Nanobody variants against Microbacterium glutaminase

Target, glutaminase from Microbacterium: MEDLPTLLRETRERLAAVPRARLGEVRGPGRIRRLFGGRPVIAPADKVWHLGVLLVGEADVWATGTVLRAEREVIRGYSAESQRERAVIRGMAFRGGFATGETFHVEWSPIDVERITSGGSSGPVTWDGERLMLRWSPAGFLTPLADYLDERIRLAQG

Starting nanobody: EVQLVESGGGLVQPGRSLTLSCAASGFTLRPYTMGWYRQAPGKQRELVAAILFIFTNYADSVKGRFTISRDNAKNSIYLQMNSLRPEDTALYYCARYGEDNIDNPEIYWGQGTQVTVSS

This is the structural model for those sequences.
Amino acid sequence: MEDLPTLLRETRERLAAVPRARLGEVRGPGRIRRLFGGRPVIAPADKVWHLGVLLVGEADVWATGTVLRAEREVIRGYSAESQRERAVIRGMAFRGGFATGETFHVEWSPIDVERITSGGSSGPVTWDGERLMLRWSPAGFLTPLADYLDERIRLAQG
Amino acid sequence: EVQLVESGGGLVQPGRSLTLSCAASGFTLRPYTMGWYRQAPGKQRELVAAILFIFTNYADSVKGRFTISRDNAKNSIYLQMNSLRPEDTALYYCARYGEDNIDNPEIYWGQGTQVTVSS
Repeated sequence: MEDLPTLLRETRERLAAVPRARLGEVRGPGRIRRLFGGRPVIAPADKVWHLGVLLVGEADVWATGTVLRAEREVIRGYSAESQRERAVIRGMAFRGGFATGETFHVEWSPIDVERITSGGSSGPVTWDGERLMLRWSPAGFLTPLADYLDERIRLAQG
Repeated sequence: EVQLVESGGGLVQPGRSLTLSCAASGFTLRPYTMGWYRQAPGKQRELVAAILFIFTNYADSVKGRFTISRDNAKNSIYLQMNSLRPEDTALYYCARYGEDNIDNPEIYWGQGTQVTVSS
């Protein structure tokens, strides 16, 4: 039976020289700042390696959500709601301390390693018999987690 | 900008073969899930095949007859379609999935290439 903590430890070791990106975390204005018109921001949080559908931190792991670049860009001329929403999110990250052009992650979902270790599923990670599997598409296609990690680690190493 | 340009469609007889190509530009192919979808008249667009790295998967209706492949040097994917049937008649689309958010992915579509299987 495969062991997720072991796979993650090995993954982190193989990526030790690979630069990490940051999670973005929504921070609201404090009570006093709200009184003066303060707005929520997206602040830099955990450092992660982005391995496709997985975000691997120093101790934790998440399912990948939305990947964006921070930008001070003035919203203009967009024609789709998703473009407008992304522009707002990028501006929140700029106000929250991300540098212009810096990649950040939002809408990520925690993966419950303890649940998986106990034979359950969390996010894209599940079991097929004694093998850990990863869902890599909306259609629900599965591949062995170890093989997916190996491909993504090699890609990240260059 | 991400662009996907399909080619290779046409009119063929049942039982024959056809190869579709999709040339990608504006991104490097390897890290992304790529796929072929098709849409017959009056029907919803359906997944035919998907590829990520060496991992492939197929709709049941085409398994054993169709093969998806990619060529990273040419930044292209292909769909080899063998033993074609009239029910394979459709507009075939190349697709790229977005930033690995499998629960709510953006999908980038090509313009499509028509495949017609008829006597």

All structures and binding outcomes here are computed, not measured.

Step 1. F53K+D100L. The binder's F53 (CDR2) lies against target E151, R152 and L155, while its D100 (CDR3) forms a salt bridge with R152, hydrogen-bonds to H50 and touches G52 and V53. Under these mutations, the interface is predicted to become far weaker. No reliable pose emerges. Losing the charge pair and placing a lysine near R152 could both contribute. The starting sequence remains the working design.

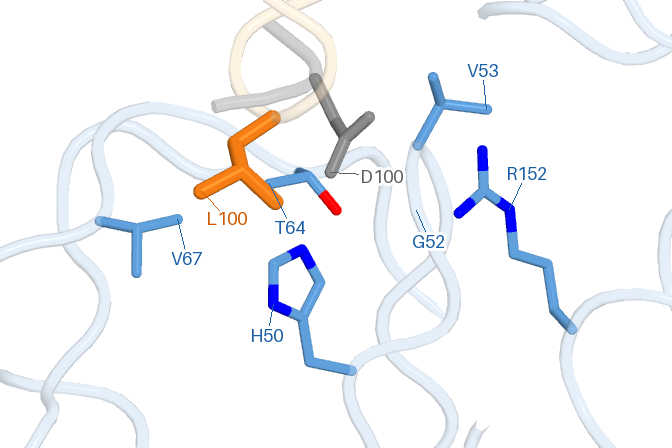
D100L near target H50, V53 and R152, with the old side chain gray, the new one orange and target residues blue. In every panel, a dashed line is a polar contact in that particular model; the discussion ignores those that don't recur across predictions.

Step 2. T33N+E99N. T33 (CDR1) rests on target W136, and E99 (CDR3) grazes target H50, G65 and V67. Versus the working design: predicted stronger, and both mutations are carried forward. N33 keeps the W136 contact and adds a hydrogen bond to its backbone, N99 has no steady partner, and binder I102 reaches target P138. Either the added bond or the removal of a poorly paired charge may help.

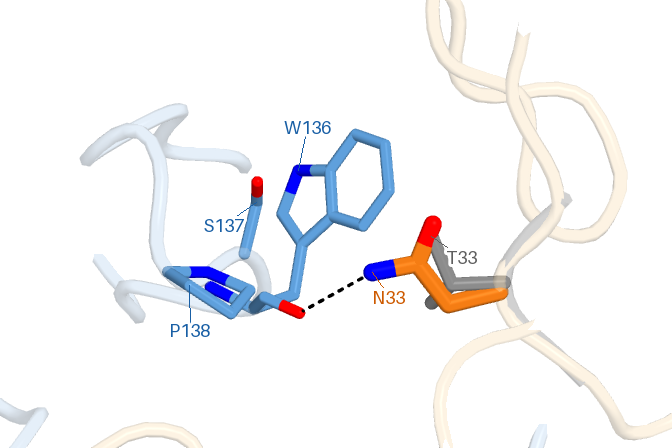
T33N beside target W136, S137 and P138.

Step 3. L52P+Y97E. L52 (CDR2) contacts target W136, and Y97 (CDR3) contacts target P138. The predicted effect on binding is strongly unfavorable. The complex cannot be modelled with confidence. Proline may distort CDR2, and glutamate is probably a poor partner for the nonpolar ring of P138.

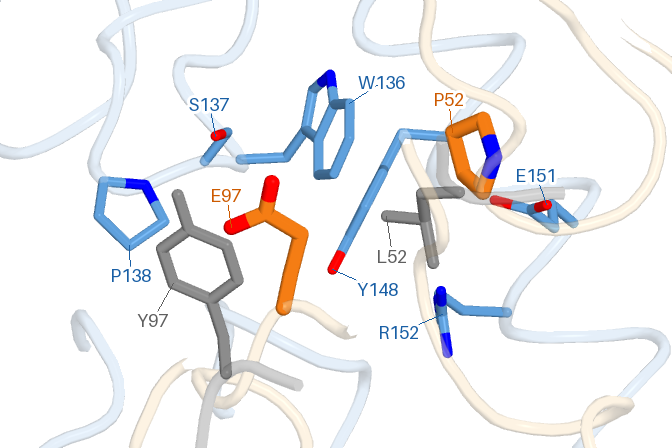
L52P+Y97E with target W136, P138 and Y148.

Step 4. N57S+N99V. N57 (CDR2) sits against target F141, while N99 (CDR3) has no lasting contact. All told, the variant is expected to bind more weakly. S57 still meets F141, and V99 only brushes target G65, so the contacts leave the decline unexplained.

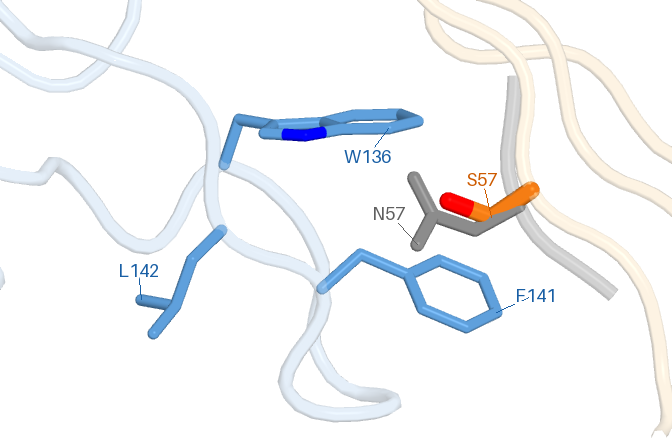
N57S near target W136, F141 and L142.

Step 5. Y97F. This removes the hydroxyl from the CDR3 ring that leans on target P138. Under Y97F, the modelled interface becomes far weaker. The ring stays on P138, but binder D100 loses target H50 and T64, and binder N101 loses G65. Binder I102, P105 and E106 gain contacts with target V67, R86 and S82, respectively. CDR3 appears to resettle, though that does not clearly explain so large a drop.

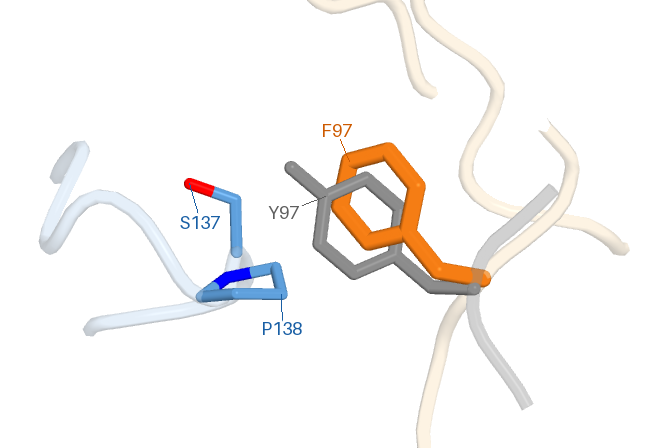
Y97F beside target S137 and P138.

Step 6. N57D+D100N. N57 touches target F141, and D100 pairs with target R152, bonds to H50 and contacts G52, V53 and T64. Against the working design: far weaker predicted binding. D57 keeps F141, but N100 only skims the target, and binder I102 trades target P138 for V53. The lost salt bridge is a plausible cause, as is a new charge beside the F141 ring.

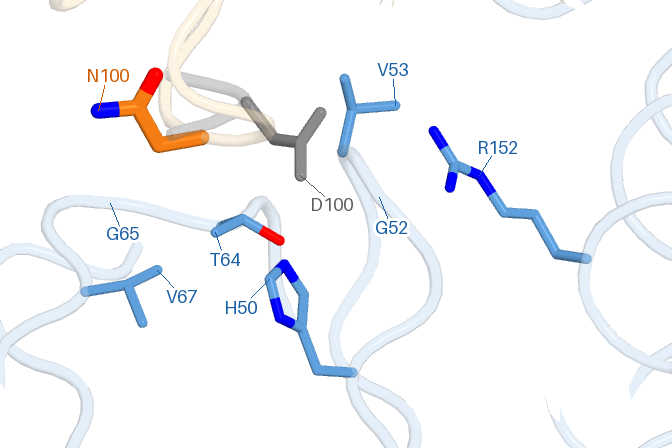
D100N among target H50, V53, T64 and R152.

Step 7. F55I. In CDR2, F55 spans target W136, T143, D147, Y148 and E151. For binding to the target, the mutation is computed to be unfavorable. I55 gives up W136 and Y148, and binder P31, F53 and D100 lose interactions with target R152, although new hydrogen bonds form to E151 and R152. Isoleucine probably lacks the reach to pack against the target's aromatic rings.

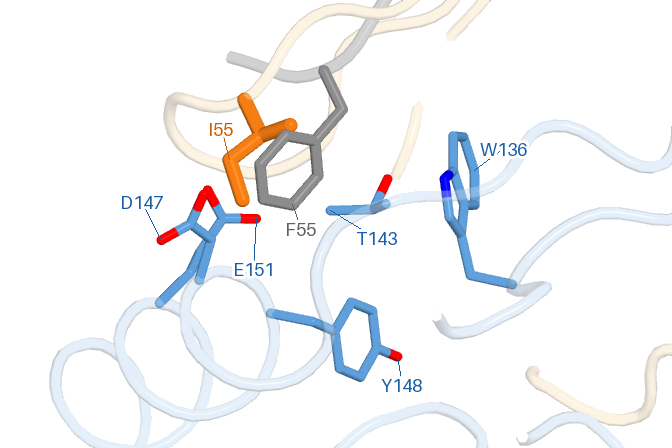
F55I with target W136, T143, D147, Y148 and E151.

Step 8. R30N+F53Y. R30 (CDR1) lightly touches target L155, and F53 covers the helical target residues E151, R152 and L155. Overall, the variant is predicted to bind far more weakly. It has no dependable pose to inspect. The added hydroxyl may fit poorly against the helix, but its effect cannot be separated from that of R30N.

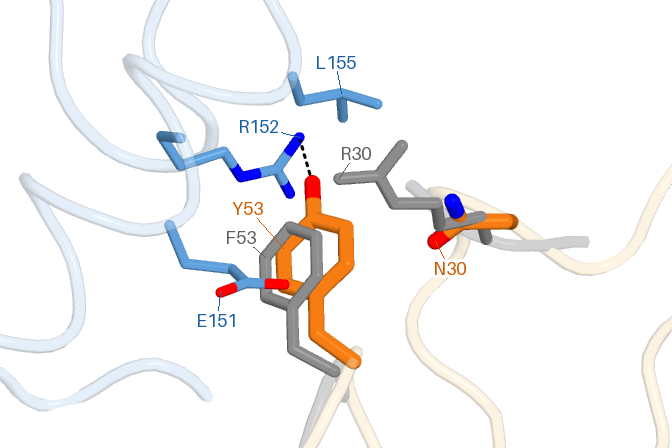
R30N+F53Y near target E151, R152 and L155.

Step 9. P31E+L52Q. The backbone of P31 (CDR1) hydrogen-bonds to target R152, and L52 lies on target W136. With this pair, the interface is expected to weaken greatly. The binder's placement is uncertain. Losing proline may loosen CDR1, and glutamine may be too polar for the tryptophan surface.

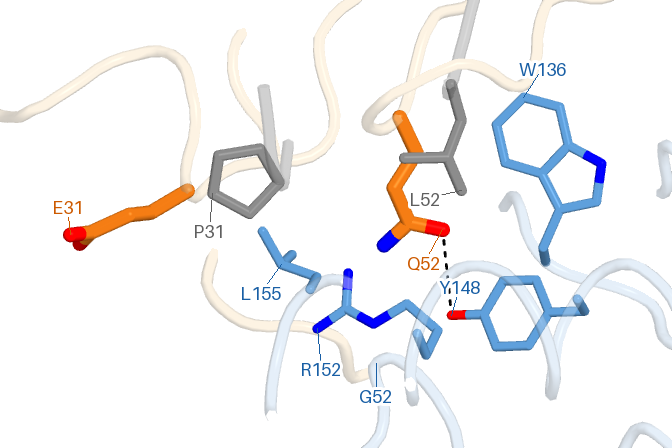
P31E+L52Q with target W136, Y148, R152 and L155.

Step 10. I51V+N99V. I51 (CDR2) makes only glancing contact with target W136, and N99 has no steady partner. Compared with the working design: predicted weaker. Both valines stay at the margin of contact. Binder D100 loses target H50, G52 and V53 while gaining V67, and binder I102 picks up V53. Step 4 shares N99V, which suggests that valine suits this loop position poorly, though neither step isolates it.

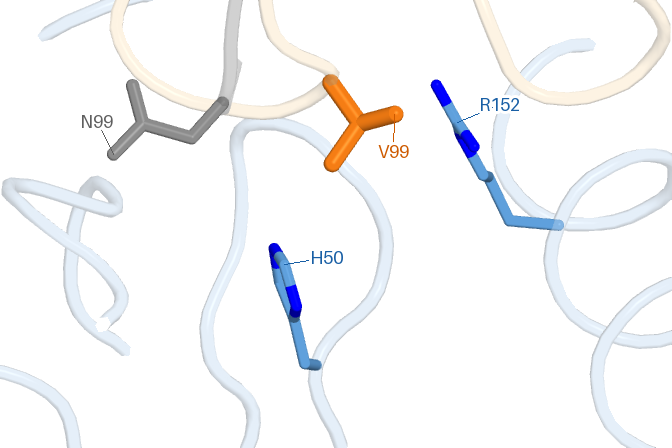
N99V near target H50 and R152, with the old binder laid onto the new pose.

Step 11. N57G+Y97F. N57 rests on target F141, and Y97 on target P138. The predicted effect is favorable, and both mutations enter the working design. G57 only grazes target W136 and F141, while F97 keeps P138. Binder D100 and N101 lose the same contacts as in step 5, so those losses alone cannot explain that result. The two variants differ only by N57G, which therefore earns the credit when F97 is present. Glycine may let CDR2 settle more comfortably beside F141.

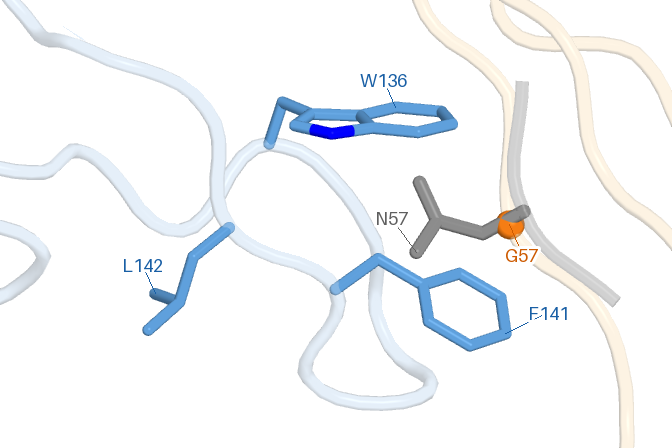
N57G beside target W136, F141 and L142.

Step 12. F97M. The F97 ring lies against target P138. All told, the variant is predicted to bind about as well, and F97 is retained. M97 makes no steady contact, while binder D103 gains target L68. The ring's contact with P138 seems dispensable in this background.

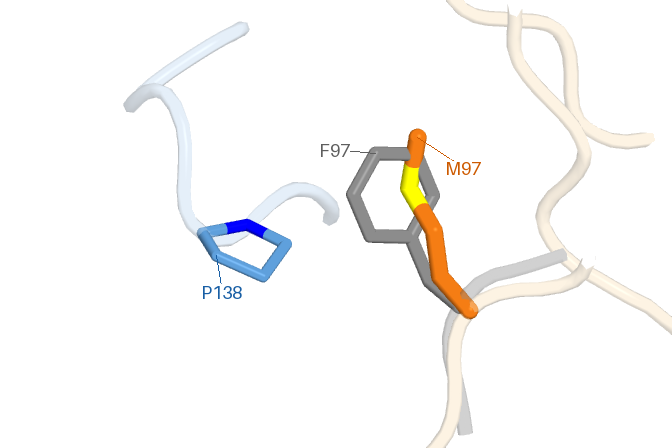
F97M next to target P138.

Step 13. A50W. The methyl group of A50 (CDR2) fits against target W136 and F141. Under A50W, the computed interface becomes far weaker. No convincing pose is found, most likely because tryptophan overfills a space suited to alanine.

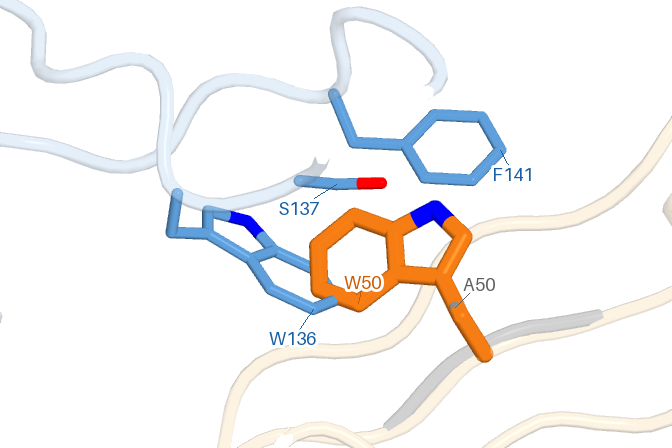
A50W near target W136, S137 and F141, with the variant laid onto the earlier design's pose.

Step 14. F55Y+Y58T. F55 contacts target W136, T143, D147, Y148 and E151, while Y58, also in CDR2, brushes target F141. Relative to the working design: predicted far weaker. Y55 keeps only T143 and D147, and T58 remains peripheral. Gains elsewhere, including binder L52 on target Y148, do not compensate. The hydroxyl may push the ring out of its aromatic site, although Y58T could contribute.

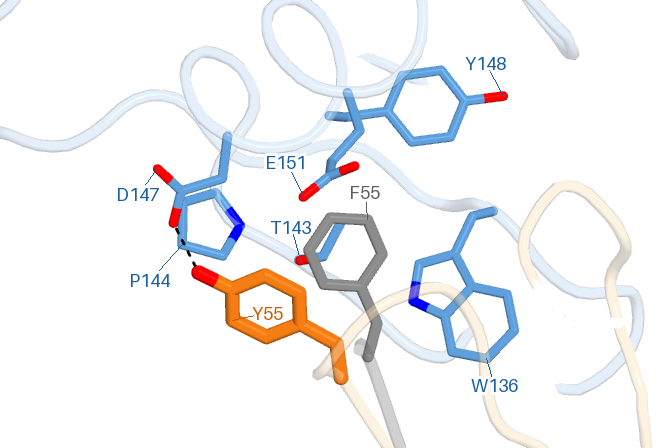
F55Y among target W136, T143, D147, Y148 and E151.

Step 15. N33V. In CDR1, N33 touches target W136 and hydrogen-bonds to its backbone. The modelled effect on binding is favorable, and V33 is carried forward. Valine keeps the packing without the bond, and the pose shifts: binder L52 reaches target Y148, and binder N99 hydrogen-bonds to target R152 and, through its own backbone, to H50. A compact nonpolar group on W136, together with this repositioning, appears to outweigh the lost bond.

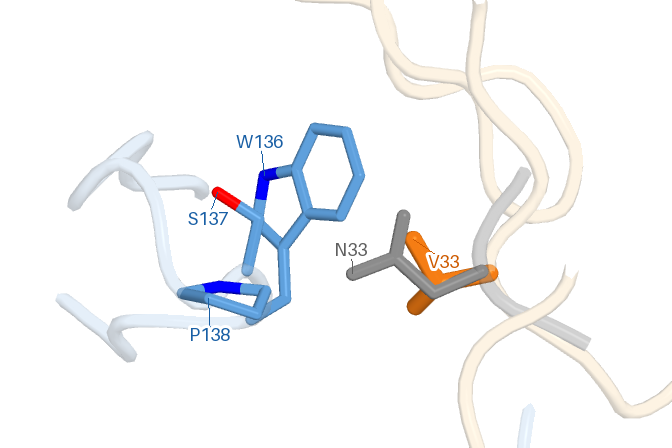
N33V beside target W136, S137 and P138.

Step 16. G57Y. G57 sits just within reach of target W136 and F141. On balance, the variant is expected to bind far more weakly. Y57 packs against F141, but binder N99 loses its bonds to target H50 and R152, and binder N101 its backbone bond to G65. Bulk in CDR2 may nudge the binder enough to disturb CDR3.

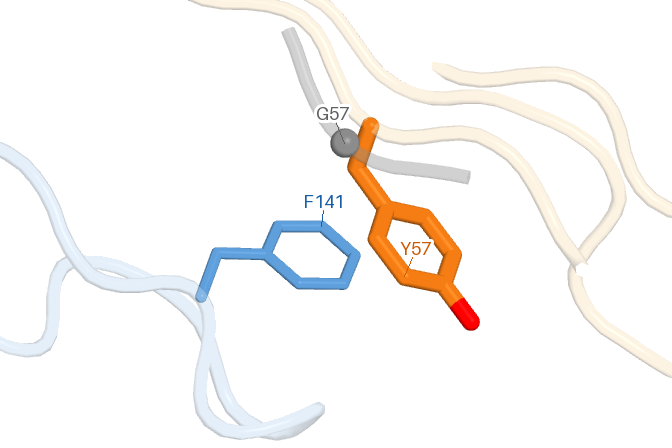
G57Y next to target F141.

Step 17. R30F+N101L. R30 leans on target L155, and N101 (CDR3) lies against target G65, sharing a backbone-to-backbone hydrogen bond. Under these mutations, the interface is predicted to become far weaker. F30 keeps L155, but L101 has no stable contact and the pose shifts. Binder P31 loses target R152 and L155, and binder L52 loses Y148, although binder D100 pairs with R152 and P105 meets target R86. Losing the G65 anchor may be responsible, but R30F cannot be excluded.

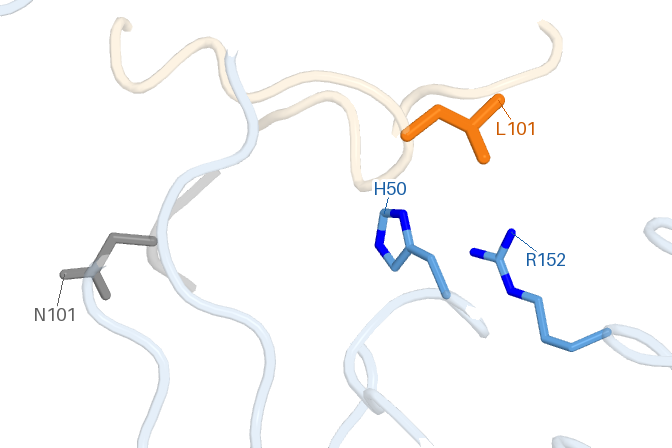
N101L with target H50 and R152, the old binder laid onto the new pose.

The best design of the series comes from step 15. It carries T33V+N57G+Y97F+E99N relative to the start, is predicted to bind far more strongly, and has a confidently modelled interface.

Final sequence: EVQLVESGGGLVQPGRSLTLSCAASGFTLRPYVMGWYRQAPGKQRELVAAILFIFTGYADSVKGRFTISRDNAKNSIYLQMNSLRPEDTALYYCARFGNDNIDNPEIYWGQGTQVTVSS

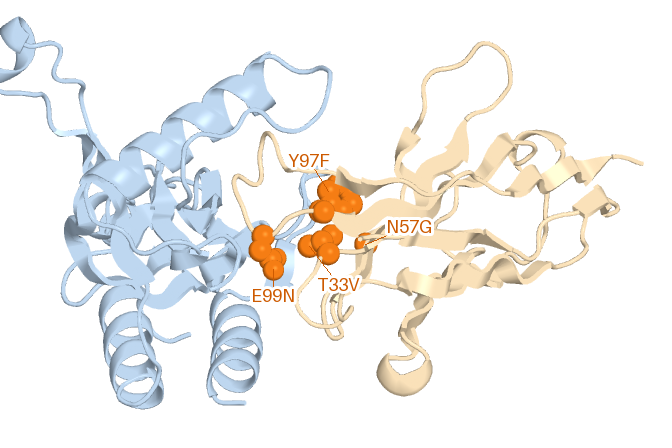
The whole final complex, with the target pale blue, the binder pale orange and side chains that differ from the start as orange spheres.

The predictions favor a closely fitted nonpolar surface around target W136, F141 and Y148, supplied by binder V33, A50, L52, F55 and framework L47. Size matters: valine is preferred to asparagine at 33, alanine to tryptophan at 50, and phenylalanine to isoleucine at 55. Alongside F97, glycine does best at 57. Binder R30, P31 and F53 cover the target helix around R152 and L155.

In CDR3, the favored design uses small polar residues, N99 and N101, to hydrogen-bond with target H50, R152 and G65. Its acidic D103 and E106 pair with target R135 and R86, while its I102 and P105 pack along target R135 to P138. Position 97 accepts phenylalanine or methionine when G57 is present. Binder D100 is not a main contact in the final pose, but both paired mutations that replace it fare badly in earlier backgrounds.

The predictions disfavor bulky rings at binder positions 50 and 57. Less certainly, since the evidence comes from paired mutations, they also disfavor proline or glutamine at 52, lysine at 53, tyrosine at 53 or 55, and aliphatic side chains at 99 to 101.